# Side-chain changes in a nanobody against an oyster C-type lectin protein

The target is a C-type lectin domain-containing protein from oysters (Ostreidae); the sequence may represent a single domain.

Target sequence: MIRIFCFVVLVTVASTERACDNGWLPYNNHCYWLSPSPLSFNNAVDICSKKGSNLIEIKDAAEEKWVFLQSRIRRYKTFWIGLTDVVNQNEYVYSSSGTKPIYTNWDKGQPQIGTKEDCAALPIDRKKWHDYPCSSKLQYICRKPANHYV

Starting nanobody: QVQLVESGGGLVQAGGSLRLSCAASGRTSSLKTMGWFRQAPGKERESVAAISLSDGSTHYADSVKGRFTISRDNSKNTVYLQMNSLKPEDTAVYYCAAALVGLAFRERFFQYWGQGTQVTVSS

The predicted pose of the binder on its target:
């Protein structure tokens, strides 16, 4: 009995202790990596893809609040979110799937009417989404499922 | 790195058909869209067709709807553009492209490009 209990504890600790890789923050069965330096939208998507992840797609207010706090701790000014109008101008969809978001948090008058600002971001001082030129260099956040879900 | 290689271009008479192929190699597992663009002499490159590699949904330029069909093979590493009822205005270099975002159509969201294949439609 004691040896079986110790074995289960060791396996459980080894299995669950590293839900996220070093440098990734755990939240709600996902792992988040906050960039140390800014990139254009496409380059940010590429880096997140190379990390086996996606650029963050904010699904609800609770996730947004948590991510916002993490970004503010790291003194971000603005960070990319995974929304673009990749097919039709001004029709924003999730960058990973092309599906329309249910949760949105656009600032008043956003997204701006105009052809140059096709990528969504969250300015910390506004707390609400704005569109930006995709060539802008902004901080970004990658998200992936937690490592352990076997 | 992703490498894209087009094939199937050539000369065809108006009203004819061609099928273009694009083979992707390298780190293809991260690709979410493949598509076709074209550039006629003296004109800007334009989007033609795109297909989502996740769910197979498609998008077409208005100028080619009903005439062109984009498709993919079961491996998801090769896409095709079936071009029917070709017109002289379809004459262009056709480029295969790939994106890391889902169902992209606008050029700025495509990061990987092939070298192009010439399609010439004679009247």
């Amino acid at each position: 009995m004691i040896r079986i209990f110790c074995f289960v504890v060791l396996v459980t600790v080894a299995s669950t202790e590293r839900a996220c890789d070093n440098g990734w923050l755990p939240y709600n069965n996902h792992c988040y990596w906050l960039s140390p330096s800014p990139l254009s939208f496409n380059n940010a998507v590429d880096i997140c893809s190379k990390k086996g992840s996606n650029l963050i797609e904010i699904k609800d207010a609770a996730e947004e609040k948590w991510v916002f706090l993490q970004s503010r701790i790291r003194r971000y000014k603005t960070f990319w979110i995974g929304l673009t109008d990749v097919v039709n101008q001004n029709e924003y969809v999730y960058s990973s799937s092309g599906t329309k978001p249910i949760y949105t948090n656009w600032d008043k008058g956003q997204p701006q009417i105009g052809t140059k600002e096709d990528c969504a971001a969250l300015p910390i001082d506004r707390k609400k989404w704005h569109d930006y030129p995709c060539s802008s260099k902004l901080q970004y956040i990658c998200r992936k499922p937690a490592n352990h879900y076997v | 790195q992703v490498q894209l290689v087009e094939s199937g271009g050539g000369l065809v008479q108006a009203g004819g058909s061609l099928r273009l192929s694009c083979a992707a190699s390298g780190r293809t597992s991260s690709l979410k869209t493949m598509g076709w663009f074209r550039q006629a002499p003296g004109k800007e490159r334009e989007s033609v067709a795109a297909i989502s590699l996740s769910d197979g949904s498609t998008h077409y330029a208005d100028s080619v709807k009903g005439r062109f069909t984009i498709s993919r093979d079961n491996s998801k590493n090769t896409v095709y553009l079936q071009m029917n009822s070709l017109k002289p205005e379809d004459t262009a270099v056709y480029y295969c492209a790939a994106a890391l975002v889902g169902l992209a159509f606008r050029e700025r969201f495509f990061q990987y490009w092939g070298q192009g294949t010439q399609v010439t439609v004679s009247s």

The target site combines a helical face (N42, V45, D46), loops around T84–Q89 and S95–S96, and nearby D118 and C134. The nanobody engages it mainly through CDR3, its third antigen-binding loop. Numbering is sequential along each chain and follows no antibody scheme. All structures and outcomes are computed rather than measured and may not reflect real binding.

Each candidate is built on, and compared with, the working design, meaning the best so far. Only changes from an improved candidate carry forward.

## 1. F109M

The F109M variant is predicted to bind less strongly than the starting design. Binder F109 in CDR3 lies against target T84, D85, V86 and C134; with methionine, no reliable complex is obtained. A flexible chain probably fills this space less well than a ring.

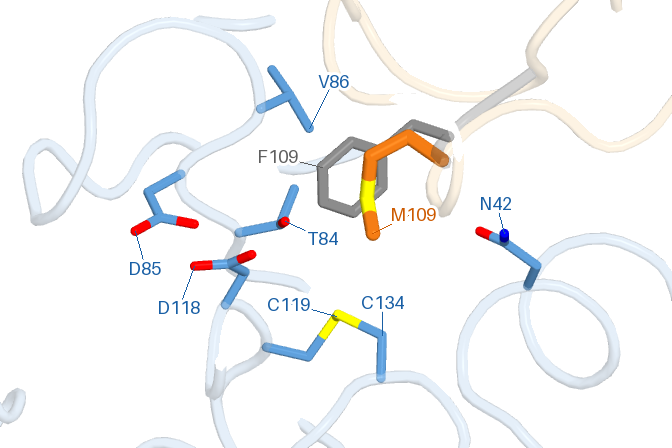
F109M near target T84, D85, V86 and C134, with the old side chain gray, the new one orange and target residues blue. Throughout, dashed lines are the polar contacts of just the one model drawn; only those that persist from model to model count as bonds in the text.

## 2. F109G

For F109G, predicted binding goes down. Glycine removes the same ring entirely, and the binder's placement is again uncertain, suggesting that this patch needs a substantial side chain.

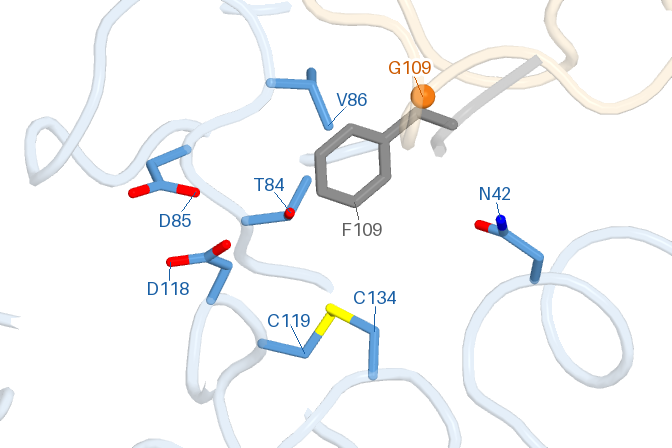
F109G near target T84, D85, V86 and C134.

## 3. L103E

L103E amounts to a large downgrade in modelled binding. The CDR3 leucine only grazes target V86 and V87, and the glutamate variant has no dependable bound arrangement. A charge beside these valines may be costly, although so light a contact explains little.

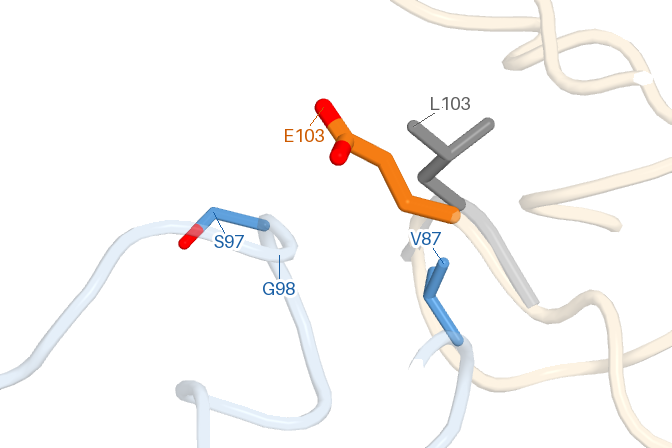
L103E near target V87, S97 and G98.

## 4. L100G/V101L

With L100G/V101L, the binder is expected to grip the target far worse. Binder L100 rests on target V45 and D46, and binder V101 on target V45 and S95. The variant cannot be placed reliably. Lost packing at the helix or crowding by the new leucine could be responsible.

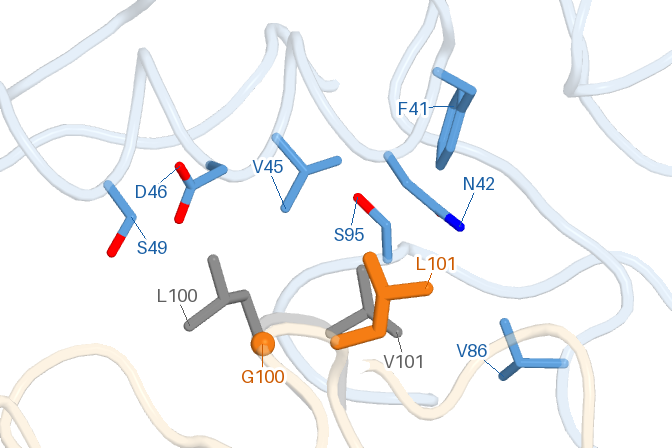
L100G/V101L near target V45, D46 and S95.

## 5. G102Q/R108V

With G102Q/R108V in place, predicted binding is stronger than for the working design, and both changes are kept. Binder Q102 retains glycine's backbone hydrogen bond with target S95 and adds packing against target S96 and S97. Binder V108 keeps a backbone bond to target N42 but trades arginine's salt bridge with target D118 for nonpolar contact with target C134.

Elsewhere, binder R27 gains a salt bridge with target D46, and binder L103 meets target G98. The added contacts may outweigh the lost charge pair, but neither change can be credited alone.

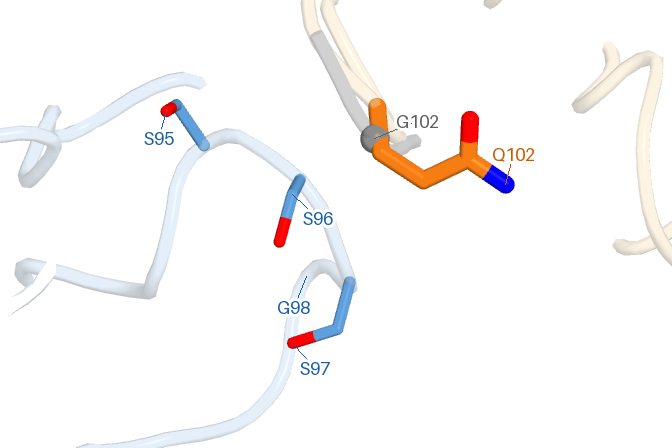
G102Q beside target S95–G98.

## 6. F105Y

For the F105Y variant, computed affinity improves, and the change is retained. Binder F105 contacts target V87 and shares a backbone hydrogen bond with target V86, which tyrosine merely brushes. Neighboring binder R106 gains packing against target D118 but loses contacts with target V86 and Q89. These contacts do not explain the gain.

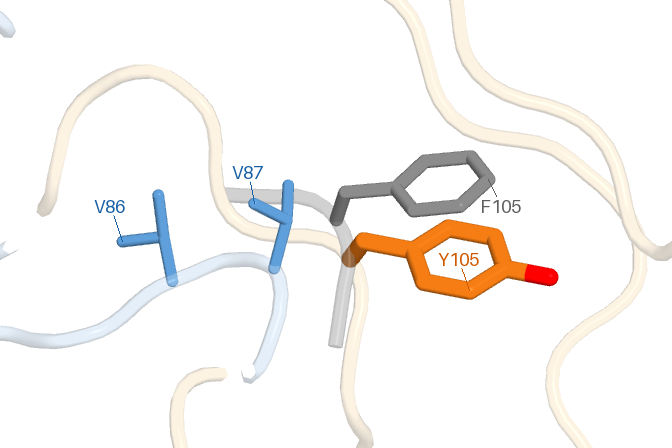
F105Y beside target V86 and V87.

## 7. L100H

The L100H variant is predicted to bind far less strongly than the working design. Histidine adds a hydrogen bond to target D46 but gives up leucine's contact with target V45. Binder V101 and L103 also leave target S95 and G98, respectively. In this setting, lost packing appears to outweigh the gains, which include a bond from binder S30 to target D46.

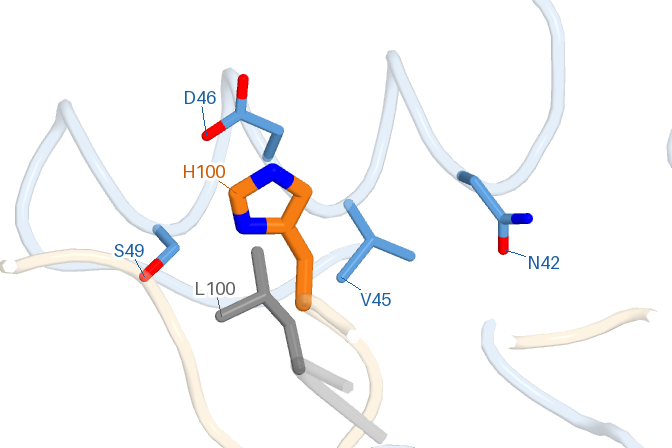
L100H near target N42, V45, D46 and S49.

## 8. V101I/Q102G

For V101I/Q102G, modelled binding goes down sharply. Isoleucine keeps valine's contacts and also reaches target V86. Glycine preserves the backbone bond with target S95 but loses packing against target S96 and S97, while binder L103 leaves target G98. Reduced coverage of this loop is a plausible cause, though isoleucine's bulk may contribute.

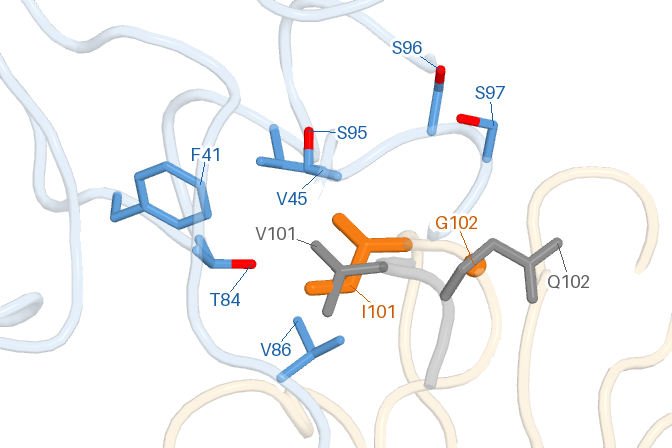
V101I/Q102G near target V45, V86 and S95–S97.

## 9. Q102L

Q102L amounts to a downgrade in predicted binding. Leucine makes the same contacts with target S95–S97 as glutamine, but binder V101 leaves target V45, and binder R27 loses a hydrogen bond to target S49. A polar amide may suit this serine-rich loop better than a hydrocarbon.

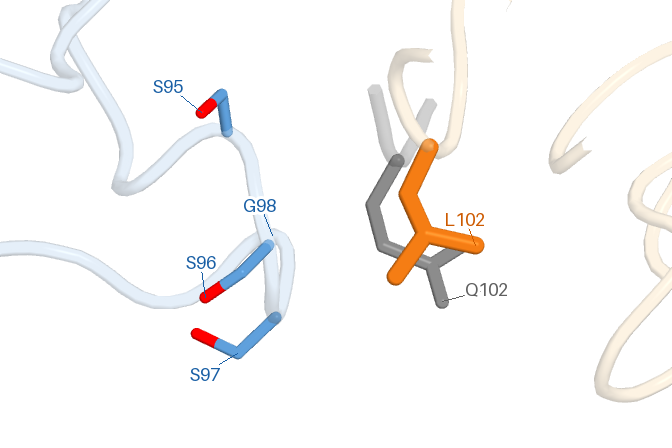
Q102L beside target S95–G98.

## 10. L103I/F110S

With L103I/F110S, the binder is expected to grip the target far worse. Beforehand, binder L103 contacts target V86 and G98, and binder F110 only skims target N42; afterward, no convincing complex emerges. Either altered branching or loss of the ring could disturb the shape of CDR3.

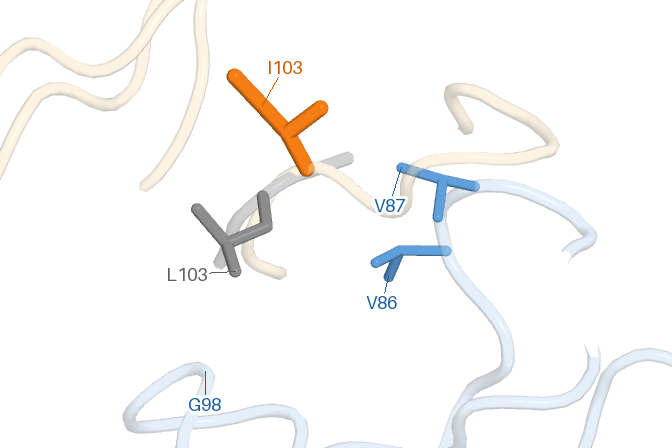
L103I, overlaid on the earlier design's pose, near target V86, V87 and G98.

## 11. F109Y

With F109Y in place, computed binding is stronger, and tyrosine joins the working design. The ring still lies against target T84, D85 and C119, exchanging target V86 and C134 for F41 and D118. It also hydrogen-bonds to the target backbone at D85 and D118. Tyrosine probably suits this pocket because it preserves aromatic packing while its hydroxyl satisfies polar backbone groups.

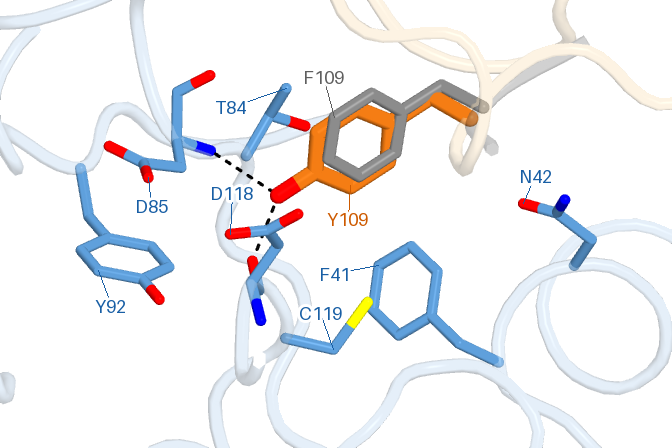
F109Y among target F41, T84, D85, D118 and C119.

## 12. L100H

For L100H on the updated working design, predicted affinity declines. This time histidine stays against target V45, leaves target D46 and hydrogen-bonds to target S49. Binder R106 gains a salt bridge with target D85, but binder V108 and Y109 lose packing against target D118. The new polar contacts apparently do not repay the rearrangement.

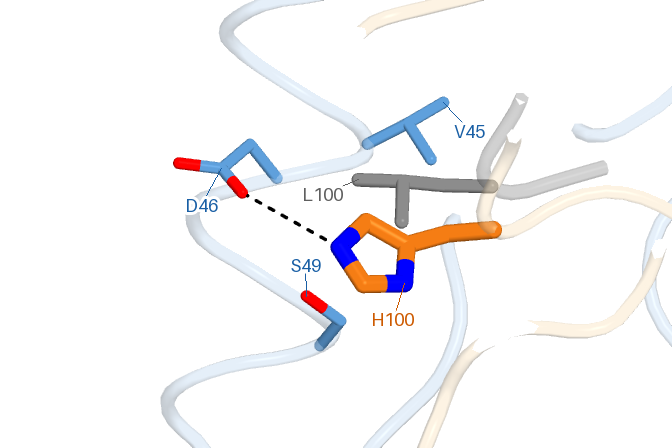
L100H beside target V45, D46 and S49.

## 13. L100H/Q111D

The L100H/Q111D variant is predicted to bind far less strongly than the working design. Histidine touches only target D46, without a hydrogen bond. Aspartate, late in CDR3, hydrogen-bonds to target N42, whereas glutamine bonds to target N43. Binder R27 loses its salt bridge with target D46 and its bond to target S49, so a looser hold on the helix may underlie the drop.

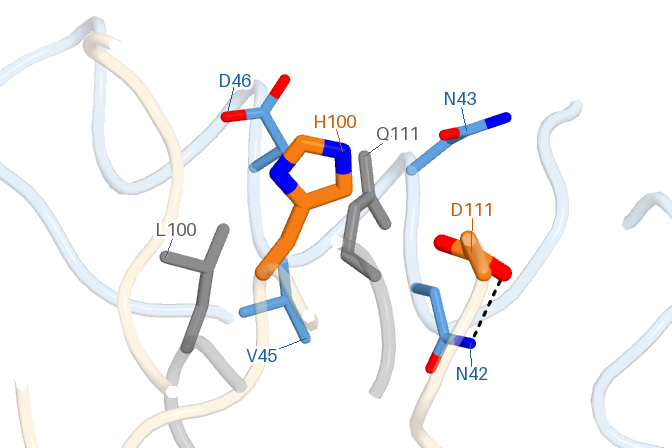
L100H/Q111D near target N42, N43, V45 and D46.

## 14. F110S

For F110S alone, modelled binding goes down sharply. Binder F110 hardly contacts target N42, yet the serine variant has no trustworthy placement. The ring may support CDR3 from within the nanobody, and its loss could suffice to explain candidate 10.

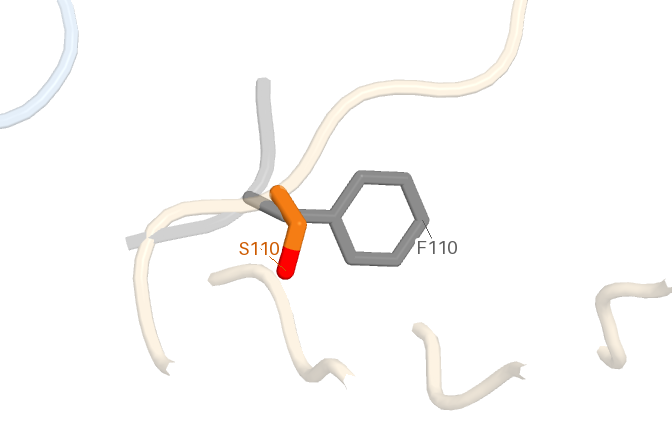
F110S, overlaid on the earlier design's pose, with no target residue close enough to draw.

## 15. R27N/L100H/L103F/Q111D

R27N/L100H/L103F/Q111D amounts to an upgrade in predicted binding, and all four changes carry forward. The binder shifts on the target. In CDR1, N27 gives up arginine's contacts with target D46, S49 and K50, while binder H100 and S30 now hydrogen-bond to target D46. Binder F103 extends leucine's contact with target G98 to S97, and binder D111 bonds to target N42. Binder Y105 gains a backbone bond with target V86 as binder Q102 loses its bond with target S95.

Because L100H/Q111D alone fares poorly, R27N, L103F or both must make the difference. Removing arginine may free target D46 for other partners, or the new ring may favor the shifted position.

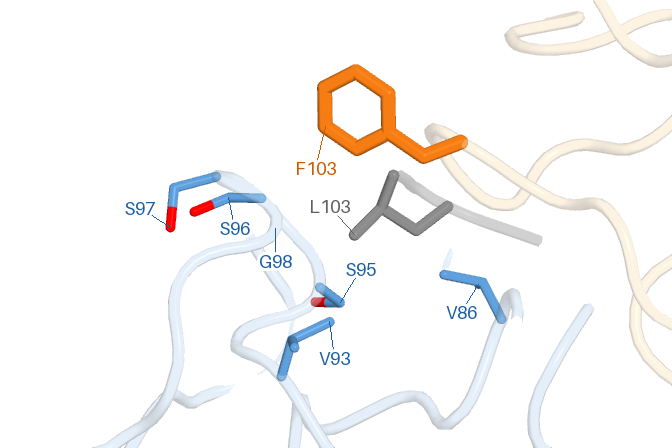
L103F near target V86, V93 and S95–G98.

## 16. Y109E

With Y109E, the binder is expected to grip the target far worse. Tyrosine sits against target F41, T84, D85, V86 and C119 and hydrogen-bonds to target D85; the glutamate variant yields no reliable complex. It probably both underfills the pocket and repels that aspartate.

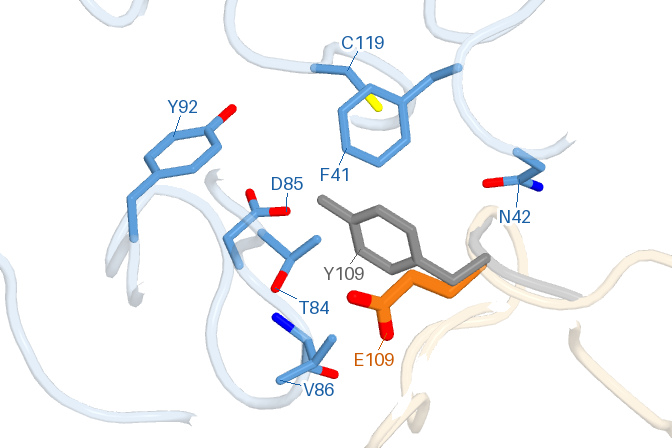
Y109E, overlaid on the earlier design's pose, among target F41, T84, D85, V86 and C119.

## 17. H59A/Q102H/F103M/V108Y

With H59A/Q102H/F103M/V108Y in place, computed binding is far weaker than for the working design. Beforehand, binder H59 in CDR2 contacts target V87, binder F103 covers target S97 and G98, and binder V108 meets target E117 and C134; binder Q102 makes only glancing contact. The variant's placement is uncertain. Lost packing or crowding by tyrosine is plausible, but no single change can be blamed.

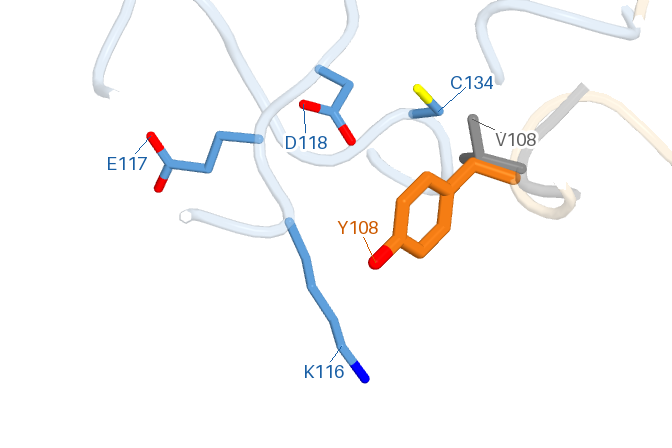
V108Y near target K116, E117, D118 and C134.

## Final design and what the predictions favor

The best design is candidate 15, which carries R27N/L100H/G102Q/L103F/F105Y/R108V/F109Y/Q111D. It has a confidently modelled interface and is predicted to bind far better than the start.

Final sequence: QVQLVESGGGLVQAGGSLRLSCAASGNTSSLKTMGWFRQAPGKERESVAAISLSDGSTHYADSVKGRFTISRDNSKNTVYLQMNSLKPEDTAVYYCAAAHVQFAYREVYFDYWGQGTQVTVSS

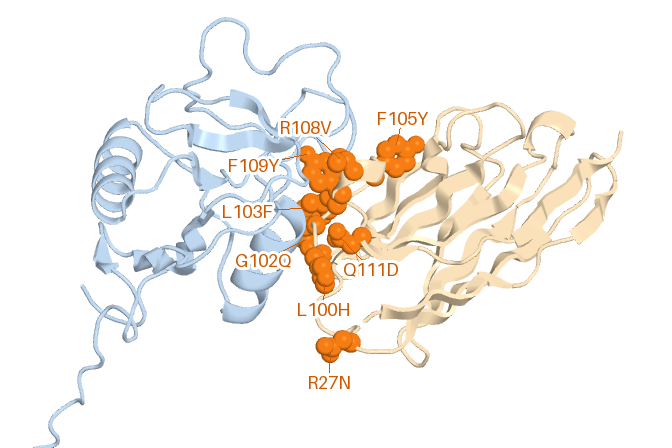
The final complex, with the target pale blue, the binder pale orange and side chains that differ from the start as orange spheres.

The predictions favor a CDR3 that spans the target's helix and loops. Binder position 109 prefers an aromatic ring, best of those tried a tyrosine that bonds to target D85. Tyrosine is also preferred at binder 105, beside R106, whose positive charge pairs with target D85. Along the helix, the favored combination has compact nonpolar binder residues V101 and V108, with binder S30, K32, H100 and D111 supplying side-chain hydrogen bonds. Near the target's serine-rich loop, it has polar glutamine at binder 102 and a hydrophobic side chain at 103.

The predictions disfavor glutamate at binder 103 or 109, loss of the ring at 109, and serine in place of binder F110, despite that residue's minimal target contact. Histidine at binder 100 is favored only with its accompanying changes; without them, leucine is the better choice.